Designing a minibinder for a pentapeptide repeat protein

How does a small protein grip a surface made of loops, where glycines offer little but backbone and arginines carry long, charged side chains? That is the problem posed by this site on a pentapeptide repeat-containing protein from Cyanophyceae. All structures and binding outcomes here are computed, not measured.

The target: MSRYIPMPIDELVSRYAQGERIFAGVKITVYDSILDGVDLSGVNLCGSKLEGNWSGVNLSNSWLNGANLQATFINADLTGSSLRGAELAEAEFMGANLQTASLRGAGLGQTLMTDANLSYADLRGAFMEEVGLERADLTRANLEGAIGVEIDYWRNQGCIM

The starting binder: MSDEDFPGMSKDKAKIYKIYFEGIDSGISAESQIKVYKLLLSGITDPDEFAKKVNEVIKKDRQ

Here is the predicted structure of the unmutated complex.
Amino acid sequence: MSRYIPMPIDELVSRYAQGERIFAGVKITVYDSILDGVDLSGVNLCGSKLEGNWSGVNLSNSWLNGANLQATFINADLTGSSLRGAELAEAEFMGANLQTASLRGAGLGQTLMTDANLSYADLRGAFMEEVGLERADLTRANLEGAIGVEIDYWRNQGCIM
Amino acid sequence: MSDEDFPGMSKDKAKIYKIYFEGIDSGISAESQIKVYKLLLSGITDPDEFAKKVNEVIKKDRQ
Repeated sequence: MSRYIPMPIDELVSRYAQGERIFAGVKITVYDSILDGVDLSGVNLCGSKLEGNWSGVNLSNSWLNGANLQATFINADLTGSSLRGAELAEAEFMGANLQTASLRGAGLGQTLMTDANLSYADLRGAFMEEVGLERADLTRANLEGAIGVEIDYWRNQGCIM
Repeated sequence: MSDEDFPGMSKDKAKIYKIYFEGIDSGISAESQIKVYKLLLSGITDPDEFAKKVNEVIKKDRQ
């Protein structure tokens, strides 16, 4: 059983609007709220568990190291974020912007990243078995030691490398 | 191995992630890196136990 502190999404948004930025170790399930365009940039959710639908949320420049992100982040903005050691397995990141993000050592098994922007991302040591990269932009991404990604296959599927 | 800050995490959890990154960045084989990742997923909470197991993987890889 996880040891997360439950936090409603409305509480996160309200406290963020009041200037708080550190929410490490929380569990937040987005139930009926729509987060498209909601600004949570620079937030610290290290070690937190994000569940449900976070599509369109602005998590740019956020701290998500060790977070469990096995959720939906379609078209989310994660530009410049730190996701080191985060768990994204089986998550949906279609169209997400992860430009310049650090995904070092992250678990990306079976993550759907169709149309995602991963340009200049740090993917060193990421576990990418069965990741879906159709039309993803990996320009200048650092794939040193990334595991389970088949570079030639994805180049042939329109992945920019 | 970086001075990267894990604000808000317990000291033990932050140590586990630091050991994890040192392990996967240690030049070991892909097979051994997967073993280190699986150790992280196993949920070990004691950093000394985690370090011992990661070091065993590294040592075996270098044999």

The binder's opening loop runs past target N44, C46 and N65. Its first helix sets Y17, Y20 and F21 against target G66, G85 and G105, while D25 pairs with target R104. Its second helix meets target E87, F127 and I147. Each round makes a pair of replacements in the reference, the best design so far, beginning with this one.

Round 1. The replacements are A30L and Y37I, and the predicted hold on the target is much looser. In the reference, binder A30 rests on target I147, while Y37 hydrogen-bonds to target E87 and lies against G107 and F127. The variant finds no reliable pose. Isoleucine has neither tyrosine's ring nor its hydroxyl, though the bulkier leucine could also contribute.

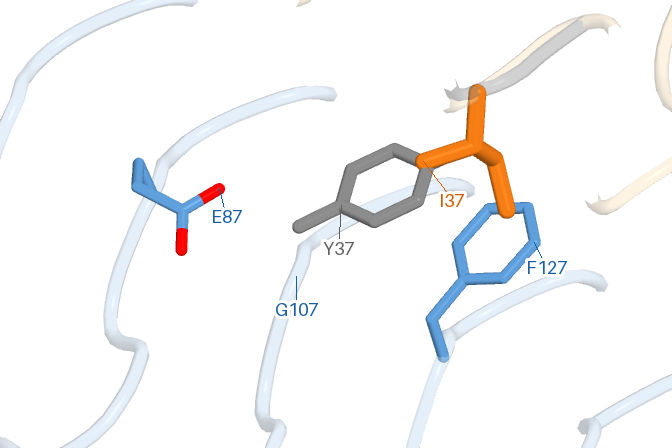
Y37I overlaid on the earlier pose near target E87, G107 and F127, with the old side chain gray, the new one orange and target residues blue. Dashes in these pictures mark polar contacts in a single prediction; the text follows the consensus of the predictions, so the two can differ.

Round 2. E4A with I34T is expected to bind about as well as the reference, which stays. Binder position 4 makes no lasting contact either way. I34 sits against target F127 and I147, which the smaller, more polar threonine only grazes, suggesting some tolerance here.

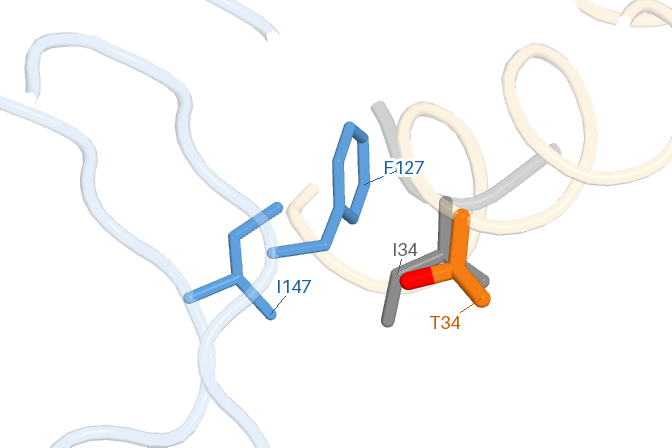
I34T beside target F127 and I147.

Round 3. Variant E4K, I24M has lower predicted affinity than the reference. Binder E4 has no steady partner and I24 only brushes target G105, G125 and F127. The variant cannot be placed with confidence, and those faint contacts do not explain why.

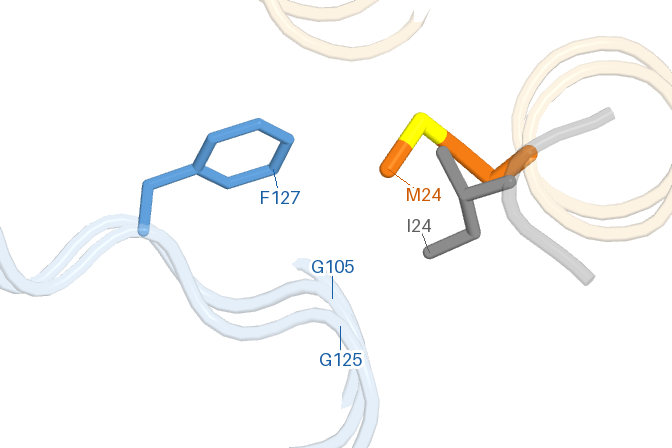
I24M near target G105, G125 and F127.

Round 4. With E4W and Y20W, modelled binding deteriorates sharply. Binder Y20 hydrogen-bonds to the backbone of target G105, while E4 is unengaged. No dependable pose emerges. Tryptophan is larger and holds its donor in a different place, so it may be unable to reproduce that bond.

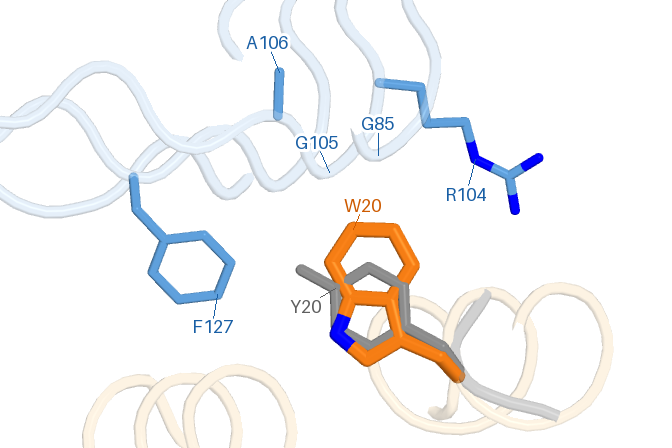
Y20W overlaid on the earlier pose near target G85, R104, G105, A106 and F127.

Round 5. The replacements are F21M and Y37F, and the computed grip is far weaker. Binder F21 lies across target R84, G85 and R104, a natural setting for a flat ring. Methionine gives up that ring, and phenylalanine at 37 lacks the hydroxyl that reaches target E87. Either loss could explain why the variant's placement is uncertain.

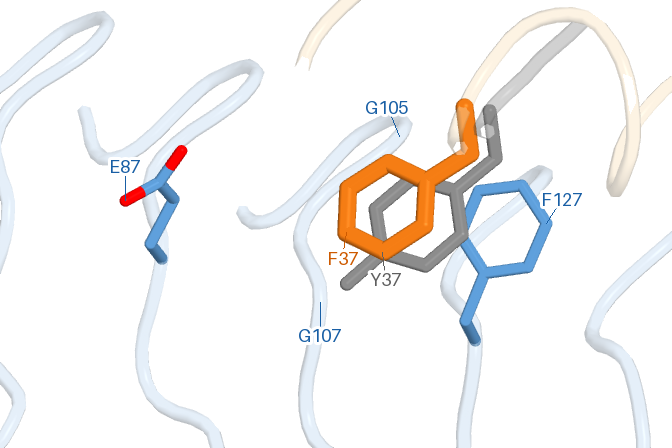
Y37F with target E87, G105, G107 and F127.

Round 6. I24T with L41F is predicted to make a much less potent binder, with no settled pose. Both original residues are peripheral, binder L41 just skimming target E87. Their contacts offer no clear explanation.

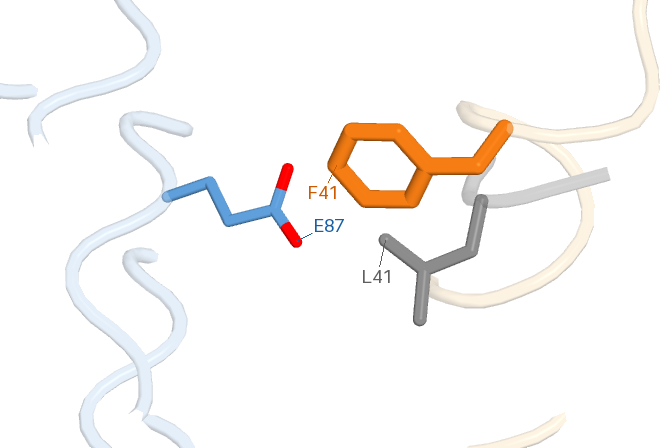
L41F next to target E87.

Round 7. Variant S10P, Q33W has higher predicted affinity and becomes the reference. Binder position 10 stays off the target. Like the glutamine, W33 rests on target F127 and I147, but it adds a hydrogen bond to the G125 backbone. An indole plausibly suits this spot, offering a broad nonpolar face and an NH donor, although proline may help by stiffening the loop. Meanwhile binder I24 settles against target R104, and A30 eases off I147.

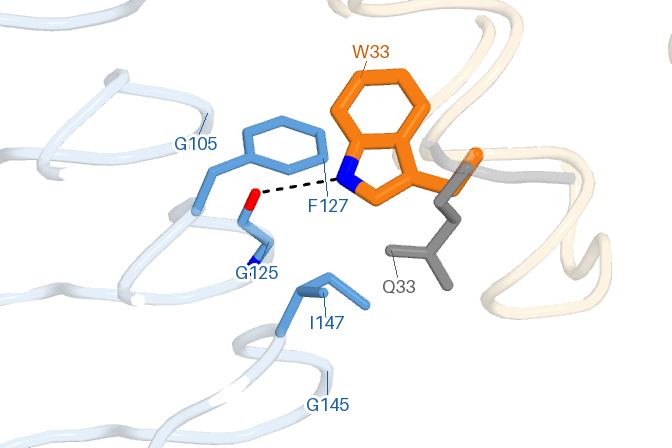
Q33W among target G105, G125, F127, G145 and I147.

Round 8. With A30H and L41R, predicted binding declines. Binder R41 forms a salt bridge with target E87, which leucine hardly reached, and H30 only grazes G145, A146 and I147. However, binder W33 gains contact with target G145 while losing F127 and its bond to G125, and I24 leaves R104. The new charge pair apparently cannot repay that disruption.

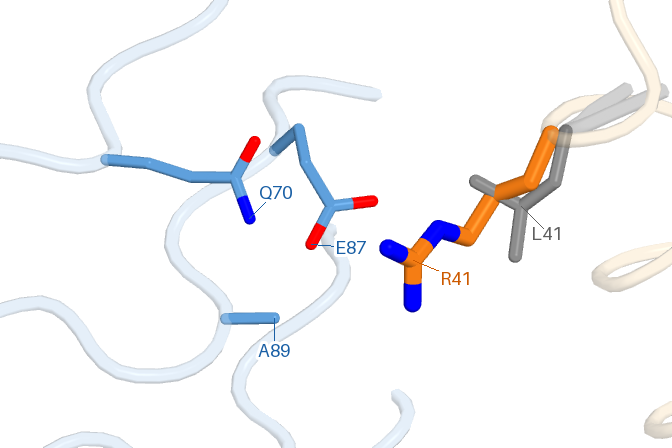
L41R with target Q70, E87 and A89.

Round 9. The replacements are K13E and Y20F, and the modelled hold is far looser, with no trustworthy pose. Binder K13 touches target M1 and hydrogen-bonds to the G47 backbone, while Y20 bonds to G105. Glutamate cannot donate to a backbone carbonyl as lysine can, and phenylalanine has no hydroxyl, so both links are probably lost.

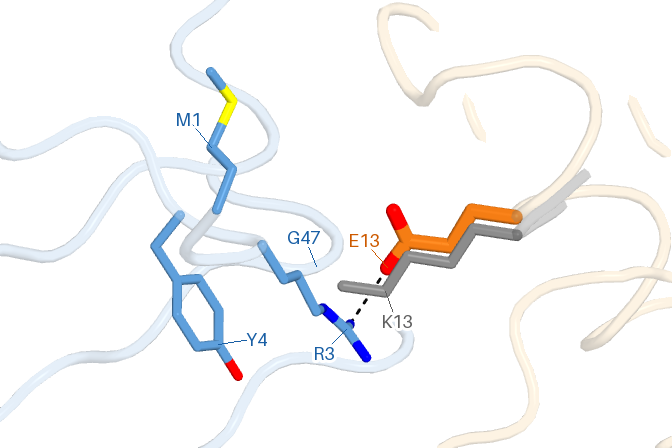
K13E near target M1, R3, Y4 and G47.

Round 10. M1N with D5S is expected to bind less strongly. Binder position 1 has no steady contact before or after. D5 brushes target C46, W63, N65 and R84, whereas serine brushes only W63 and N65, and binder I24 slips off R104. Removing a negative charge near an arginine may be the cost.

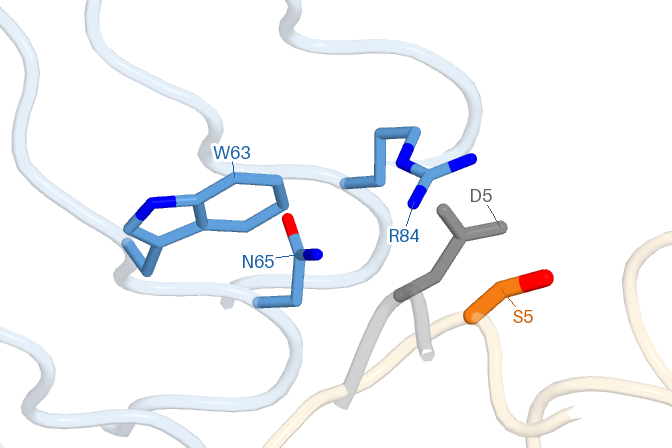
D5S beside target W63, N65 and R84.

Round 11. Variant I16V, L41I has lower computed affinity. Binder I16 leans on target M1, but the shorter valine does not, and I41 loses leucine's light touch on E87. Binder I24 again leaves target R104. Small losses around the rim may add up.

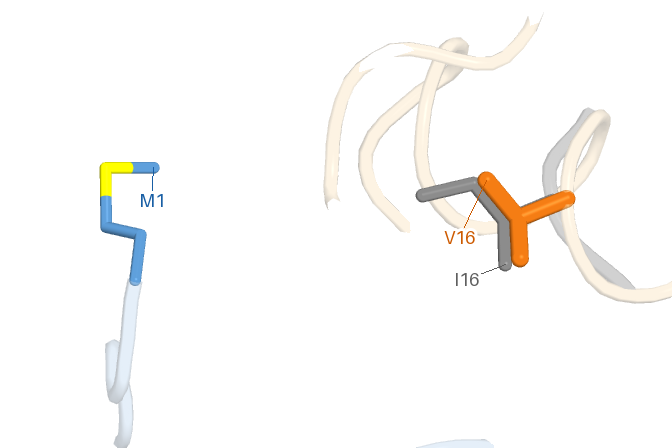
I16V near target M1.

Round 12. With P7K and I24Y, predicted binding improves, and this becomes the reference. Binder K7 keeps proline's backbone hydrogen bond to target N44 and adds contact with I22. Y24 lies on target R124 and G125, where isoleucine met R104. Binder F21 picks up R104, while F6 loses N65. Another ring over arginine and glycine is an appealing explanation, but lysine may share the credit.

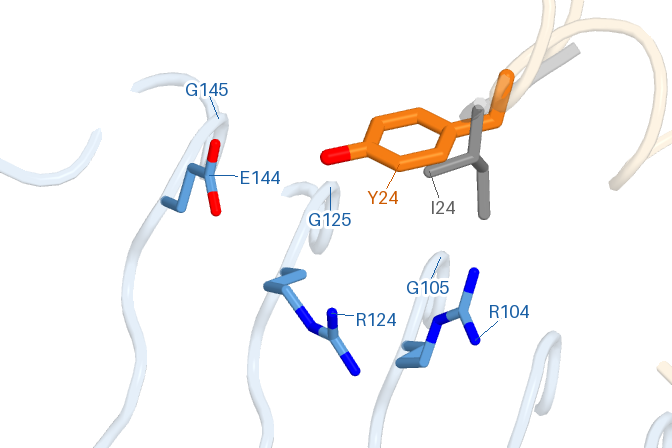
I24Y among target R104, G105, R124, G125, E144 and G145.

Round 13. The replacements are F21W and W33L, and the predicted grip is much weaker. Binder F21 covers target R84, G85 and R104, and W33 covers F127 and I147 while bonding to G125. The variant has no convincing pose. Leucine cannot make that side-chain bond, and tryptophan may be too large for position 21.

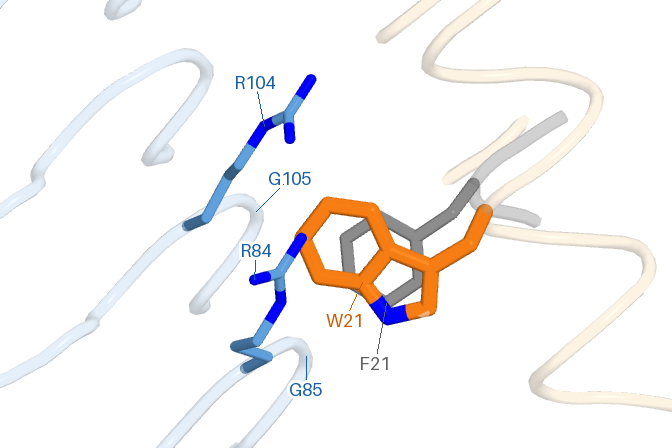
F21W with target R84, G85, R104 and G105.

Round 14. K7T with F21Q is predicted to bind far less potently. Binder T7 keeps the backbone bond to target N44 but loses I22. Q21 hydrogen-bonds to the R104 backbone instead of lying across R84, G85 and R104, and binder F6 regains N65. A polar link seems a poor substitute for the ring, though the threonine may also matter.

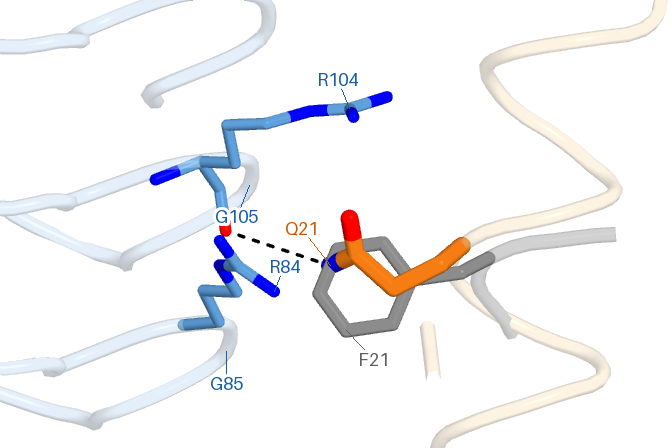
F21Q with target R84, G85, R104 and G105.

Round 15. Variant K13R, G23A has higher predicted affinity and takes over as the reference. Binder R13 keeps lysine's contact and backbone hydrogen bond with target G47, despite approaching the like charge of R3. Position 23 stays off the target, and binder F6 returns to N65. The contacts say little about the gain, but alanine favors a helix more than glycine does and may steady the first one.

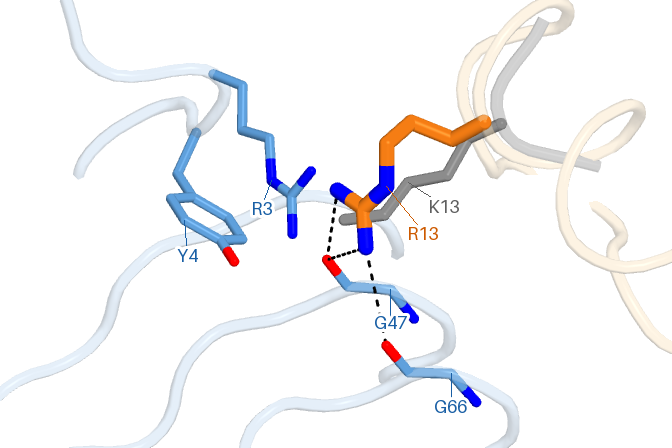
K13R near target R3, Y4, G47 and G66.

Round 16. With Y37A and L41T, modelled binding falls steeply and the pose becomes unreliable. Alanine removes the binder ring that lies on target G107 and F127, along with the hydroxyl bonded to E87. L41 hardly reaches E87, so the tyrosine is the likelier cause, although neither replacement is tested alone.

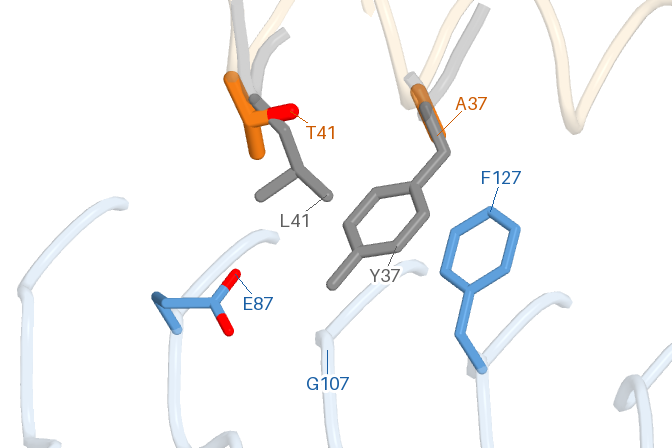
Y37A and L41T with target E87, G107 and F127.

The best design comes from round 15 and carries P7K, S10P, K13R, G23A, I24Y and Q33W. It is predicted to bind far better than the starting binder, with a confidently modelled interface.

Its sequence: MSDEDFKGMPKDRAKIYKIYFEAYDSGISAESWIKVYKLLLSGITDPDEFAKKVNEVIKKDRQ

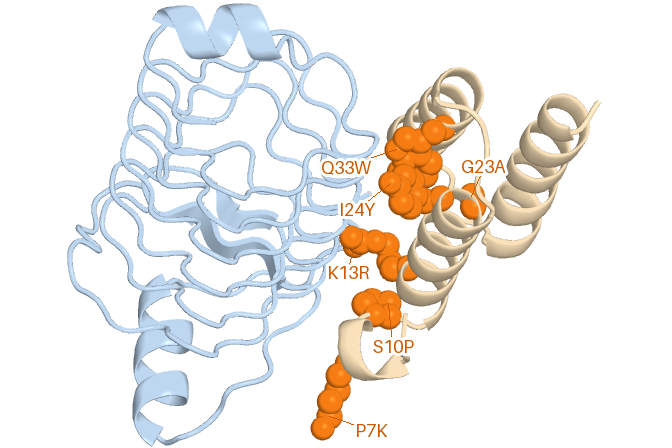
The final complex, with the target pale blue, the binder pale orange and side chains that differ from the start as orange spheres.

What does this target want? The predictions favor aromatic rings laid over its glycines and arginines, with donors that reach its exposed backbone. On the binder's first helix, that means Y17 at target G66, Y20 at G105, F21 against R84 and R104, and Y24 over R124 and G125. On the second, W33 bonds to target G125 and covers F127 and I147, while Y37 bonds to E87. Around these, the favored design has a long basic donor at 13 for target G47, a backbone bond from position 7 to N44, and aspartates at 5 and 25 pairing with R84 and R104.

The predictions argue against replacing binder Y20, F21 or Y37, even with another aromatic, and against adding a salt bridge at the expense of W33's contacts. No variant that replaces L41 fares well either, despite its light contact. Because every replacement comes with a partner, these preferences remain inferences.